The target was a putative pterin-4-alpha-carbinolamine dehydratase from the Terrabacteria group. Its site comprised a helix running through Glu7 to Ala15, the following loop at Pro17 and Asp18, strand residues Leu21 and Lys28, and a helical stretch from Glu79 to Gln90. All structures and effects described here came from computation, and none was measured experimentally.

Target sequence: MALLTPEEIRARLTALPDWHLAADGIRKTYSFPDFRKAINFVNAVADIAEARQHHPEIAIRYNKVTLTSLSHDVGQVTERDLELAEQLEQIPL

The starting antibody Fv: VH: QVQLVQSGAEVKKPGASVKVSCKASGYTSTHYLLHWVRQAPGQRLEWMGWINPKTGLTRYSQKFQDRVTITRDTSTTTAYMELSSLRSEDTAVYYCALFSLDPDSFGMSIWGQGTMVTVSS VL: DIVMTQSPDSLAVSLGERATINCKSSQSVTDDDGELSYLAWYQQKPGQPPNLLIYWASKRASGVPDRFSGSGSGTDFTLTISSLQAEDVAVYYCHQLRRTPPTFGGGTKVEIK

Antibody residues carry H: or L: for the heavy or light chain, numbered sequentially along each. Target residues have no prefix.

The first round combined H:Arg59→Leu + H:Pro103→Ile + L:Asp31→Phe, which was predicted to be strongly deleterious. H:Arg59 had formed a salt bridge with Glu89, L:Asp31 another with Arg10, and H:Pro103 had rested against Glu7, Glu8 and Ala11. The variant could not be placed reliably on the target. Losing two charge pairs was a plausible cause, but the swaps could not be separated.

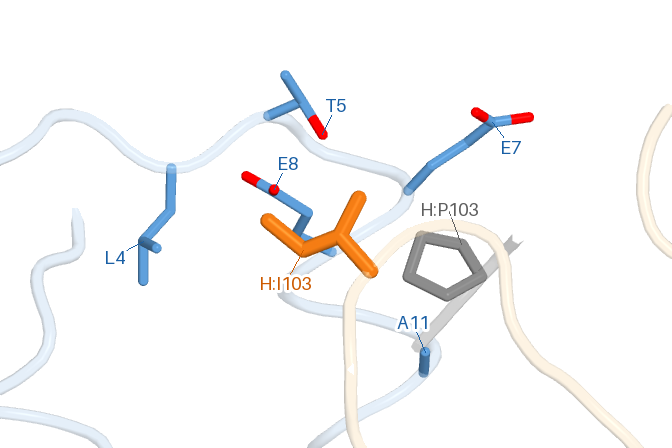
H:Pro103→Ile near Glu7, Glu8 and Ala11, overlaid on the earlier pose, with the old side chain gray, the new one orange and target residues blue. Here and below, any dashes link polar atoms that lie close in one sampled model; the text counts only contacts that most of the models share.

H:Leu33→Asp + H:Leu101→Phe was expected to reduce affinity sharply. Both leucines had covered Ala15, with H:Leu101 also touching Arg12, and no dependable binding mode remained. An alanine methyl offers a carboxylate no partner, and a phenyl ring may have been too large there.

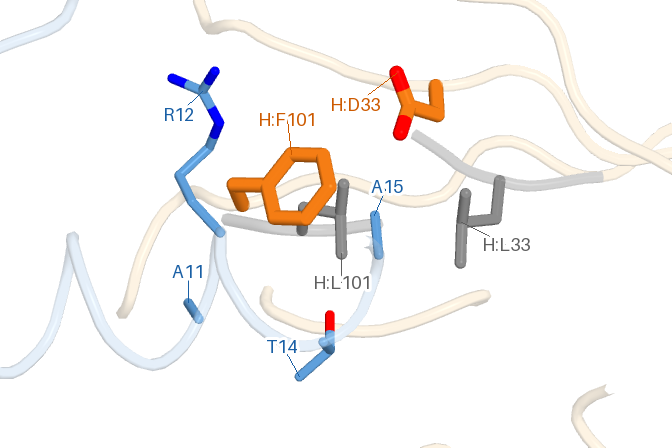
H:Leu33→Asp + H:Leu101→Phe beside Ala11, Arg12, Thr14 and Ala15.

On its own, H:Leu33→Pro was predicted to be highly deleterious. The leucine's contact with Ala15 gave way to an uncertain pose. Proline is shorter and lacks a backbone NH, so it may have both uncovered the alanine and distorted CDR-H1.

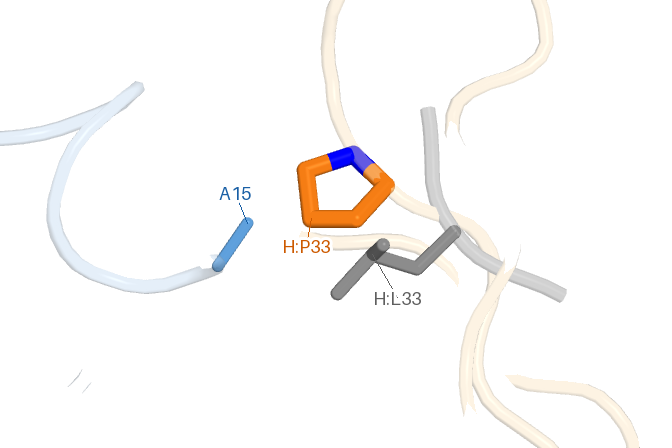
H:Leu33→Pro next to Ala15.

The next round, H:Phe99→Leu + H:Leu101→Tyr + L:Asp31→His, was expected to reduce affinity greatly. H:Phe99 had only grazed Thr14, whereas H:Leu101 had lain against Arg12 and Ala15 and L:Asp31 had paired with Arg10. No trustworthy complex emerged. Crowding by tyrosine or loss of the negative charge could each have contributed.

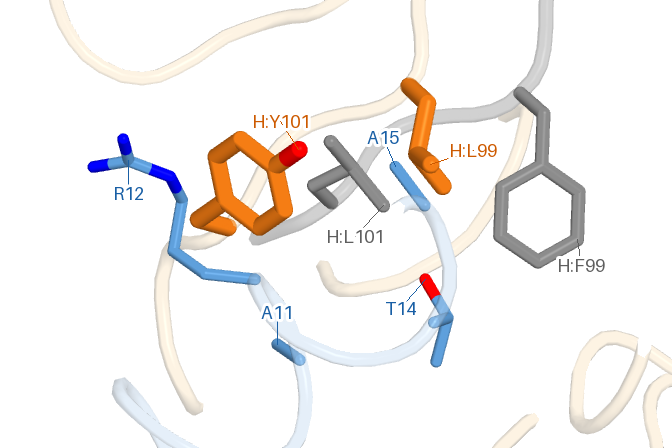
H:Phe99→Leu + H:Leu101→Tyr near Ala11, Arg12, Thr14 and Ala15.

H:His31→Arg + H:Leu57→Asn + L:Asp33→Glu was expected to enhance affinity, and the variant became the current lead. H:His31 had hydrogen-bonded to Arg12. The longer arginine still lay against that residue, despite their like charges, and reached Glu79 to form a salt bridge. H:Asn57 traded leucine's packing on Glu89 for a hydrogen bond to the Glu86 backbone, while L:Glu33 preserved the pairing with Arg10.

Nearby, the H:Thr55 backbone gained a hydrogen bond to Gln90, and H:Arg59 picked up a salt bridge with Asp18 while easing away from Lys28. Polar partners seemed to suit this acidic surface, although no single swap could be credited.

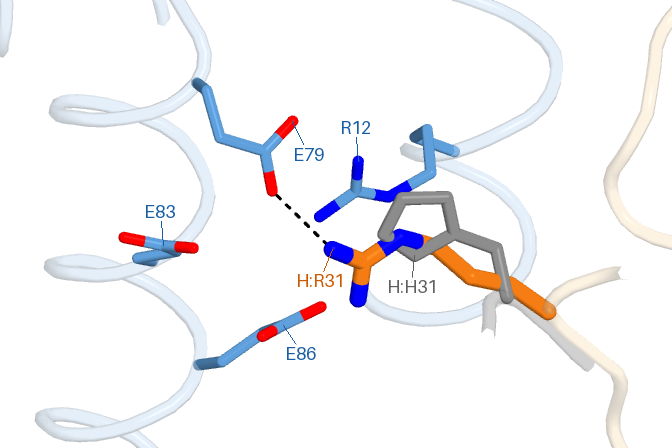
H:His31→Arg among Arg12, Glu79, Glu83 and Glu86.

The conservative pair H:Thr30→Ser + L:Asp32→Glu was predicted to be beneficial and was carried forward. Neither position held a lasting contact with the target, before or after. H:Leu33 gained packing on Thr14, hinting at a small loop adjustment, but the contacts gave no direct explanation.

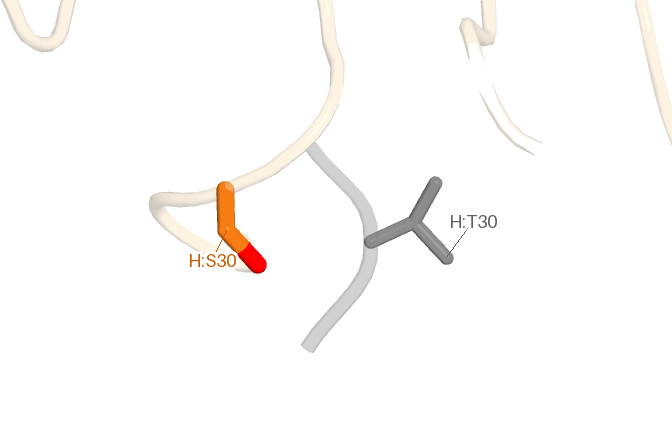
H:Thr30→Ser, with the earlier binder overlaid on the new pose and no target residue close enough to draw.

A large reduction in affinity was expected from H:Leu33→Tyr. Leucine had by then been touching both Thr14 and Ala15, and tyrosine left the binding mode unresolved. Together with the aspartate and proline variants, this suggested a snug spot suited to a medium-sized aliphatic side chain.

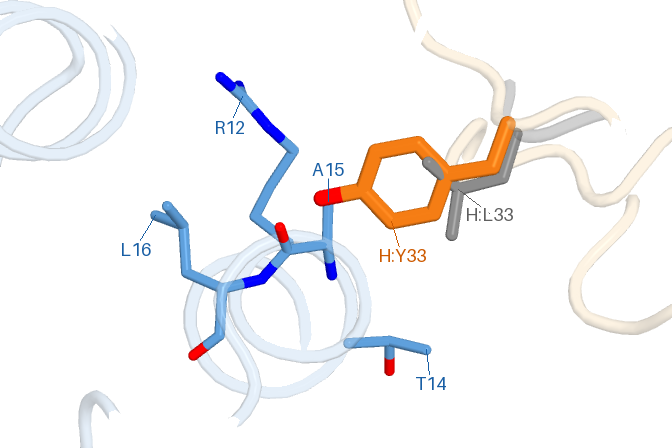
H:Leu33→Tyr overlaid on the earlier pose, near Arg12, Thr14, Ala15 and Leu16.

H:Arg31→Lys + H:Asn57→Tyr + H:Leu101→Ser was predicted to be severely deleterious. In the current lead, H:Arg31 sat near Arg12, H:Asn57 bonded to the Glu86 backbone, and H:Leu101 covered Thr14 and Ala15. The variant found no convincing position. Lysine kept the charge, but tyrosine removed the amide and serine most of the nonpolar surface, so several causes were possible.

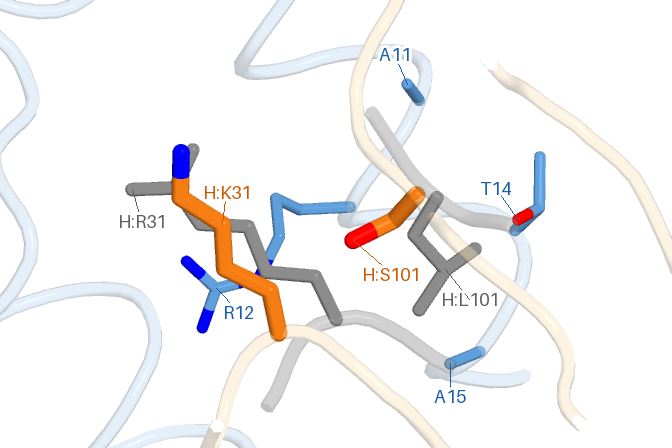
H:Arg31→Lys + H:Leu101→Ser, shown with Ala11, Arg12, Thr14 and Ala15.

The single swap H:Arg59→Thr was expected to reduce affinity substantially. Threonine still touched Pro17, but the salt bridge to Asp18 was gone. H:Leu33 and H:Phe99 also slipped off Thr14, and new packing by H:Asn57 on Gln90 and L:Tyr38 on Thr14 did not compensate. Arginine's charge and reach therefore appeared to matter beyond its contact with the proline.

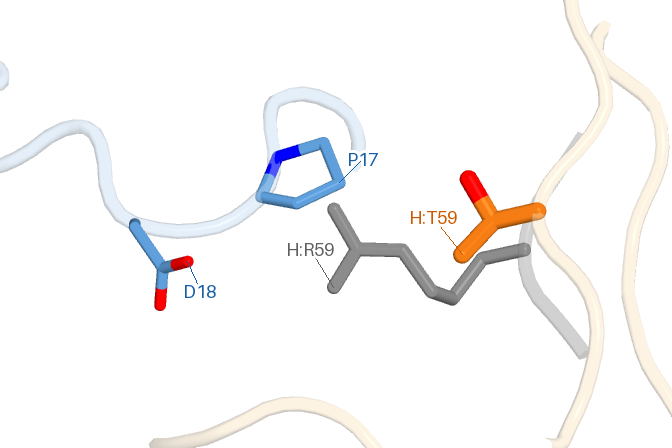
H:Arg59→Thr beside Pro17 and Asp18.

For H:Arg59→Phe + L:Asp31→Leu, the predicted effect was strongly deleterious. Hydrophobic side chains replaced the charged partners of Asp18 and Arg10, and no reliable pose was obtained. The threonine result suggested that losing H:Arg59 could suffice, leaving the share of L:Asp31 uncertain.

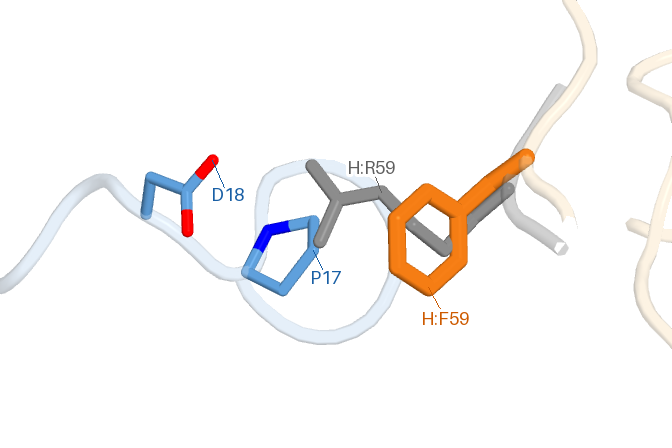
H:Arg59→Phe overlaid on the earlier pose, near Pro17 and Asp18.

H:Asn52→Tyr was predicted to be neutral and was not kept. Asparagine had only brushed Ala15 and Glu86, whereas tyrosine packed against both and hydrogen-bonded to Glu86. H:Lys54 also paired with Glu86, though it came close to the like-charged Arg12. Meanwhile, H:Thr55 lost its hold on Glu86 and Gln90, and H:Asn57 its bond to the Glu86 backbone. The gains and losses within CDR-H2 apparently cancelled.

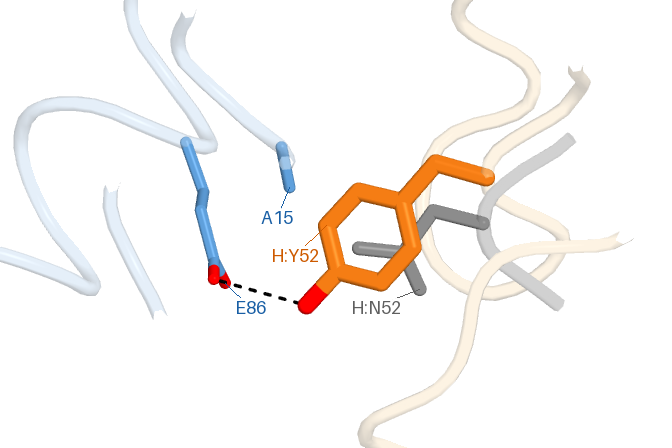
H:Asn52→Tyr with Ala15 and Glu86.

In the following round, H:Phe99→Gln was expected to enhance affinity, and it joined the current lead. The phenyl ring had packed against Thr14, whereas the amide formed a hydrogen bond with it. L:Tyr38 also settled onto Thr14, while H:Leu33 left that residue and L:Glu33 lost its salt bridge with Arg10. Threonine carries a hydroxyl as well as a methyl, and a polar partner probably served it better at this position.

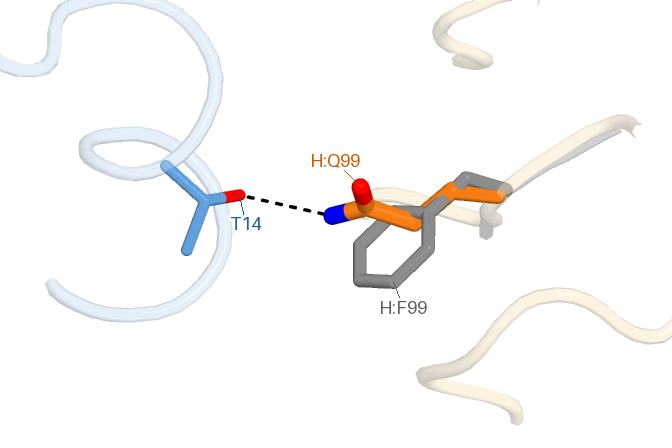
H:Phe99→Gln next to Thr14.

H:Leu101→Ile + H:Pro103→Trp was predicted to be markedly deleterious. These CDR-H3 residues had lain along the helix, H:Leu101 on Ala15 and H:Pro103 on Glu7, Glu8 and Ala11, and the variant had no well-defined placement. Tryptophan may have overfilled the space occupied by the compact proline, though isoleucine's different branching could also have interfered.

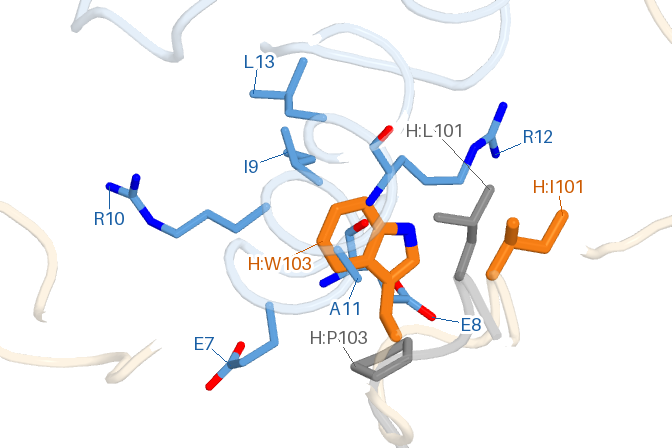
H:Leu101→Ile + H:Pro103→Trp overlaid on the earlier pose, along target residues Glu7 to Leu13.

Affinity was expected to fall steeply with H:Ser109→Lys + L:Thr100→Pro + L:Pro102→Glu. Of the original residues, only L:Thr100 had approached the target, lightly touching Pro17, yet the modelled complex became unreliable. Direct contacts did not account for this. Relocating a proline and adding two charges may have disturbed the CDR3 loops.

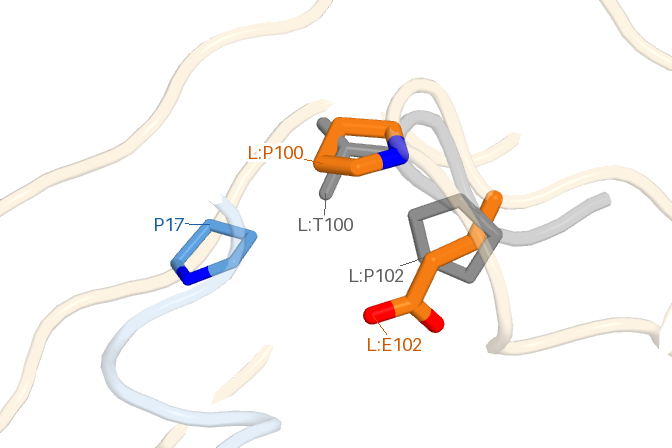
L:Thr100→Pro + L:Pro102→Glu near Pro17.

L:Glu35→Ile was predicted to be neutral, so the current lead stood. Neither side chain made a persistent contact with the target, which probably explained why exchanging a charge for a hydrophobic group mattered so little.

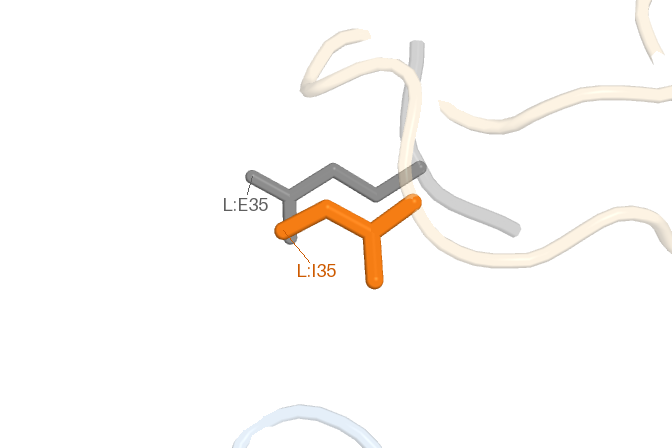
L:Glu35→Ile, with no target residue close enough to draw.

The best design overall carried H:Thr30→Ser + H:His31→Arg + H:Leu57→Asn + H:Phe99→Gln + L:Asp32→Glu + L:Asp33→Glu. Its interface was modelled with confidence, and its expected affinity was far above that of the starting antibody.

Final sequence: VH: QVQLVQSGAEVKKPGASVKVSCKASGYTSSRYLLHWVRQAPGQRLEWMGWINPKTGNTRYSQKFQDRVTITRDTSTTTAYMELSSLRSEDTAVYYCALQSLDPDSFGMSIWGQGTMVTVSS VL: DIVMTQSPDSLAVSLGERATINCKSSQSVTDEEGELSYLAWYQQKPGQPPNLLIYWASKRASGVPDRFSGSGSGTDFTLTISSLQAEDVAVYYCHQLRRTPPTFGGGTKVEIK

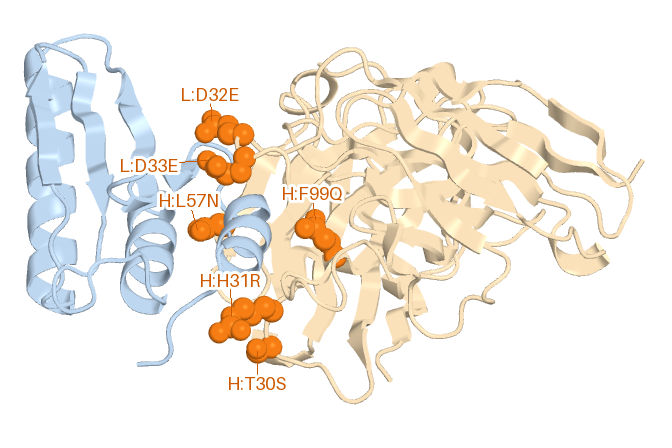
The final complex, with the target pale blue, the binder pale orange and side chains differing from the start as orange spheres.

The predictions favored a closely fitted nonpolar center over Ala11, Thr14, Ala15 and Pro17. H:Leu33, H:Trp50, H:Leu101, H:Pro103, H:Phe106 and L:Tyr38 supplied it, with H:Gln99 adding a hydrogen bond to Thr14. Around this center they favored complementary polar groups: H:Arg59 for Asp18 and Glu89, H:Arg31 for Glu79, L:Asp31 for Arg10, and H:Thr55 and H:Asn57 along Glu86 and Gln90.

Single swaps argued most clearly for keeping leucine at H:33, arginine at H:59 and glutamine at H:99. Every variant altering H:Leu101, H:Pro103 or L:Asp31 also fared badly, though always with other swaps present. The predictions thus counselled against bulky rings at the leucine and proline positions over the helix, against stripping charge from the salt-bridging residues, and against new contacts that merely displaced existing ones.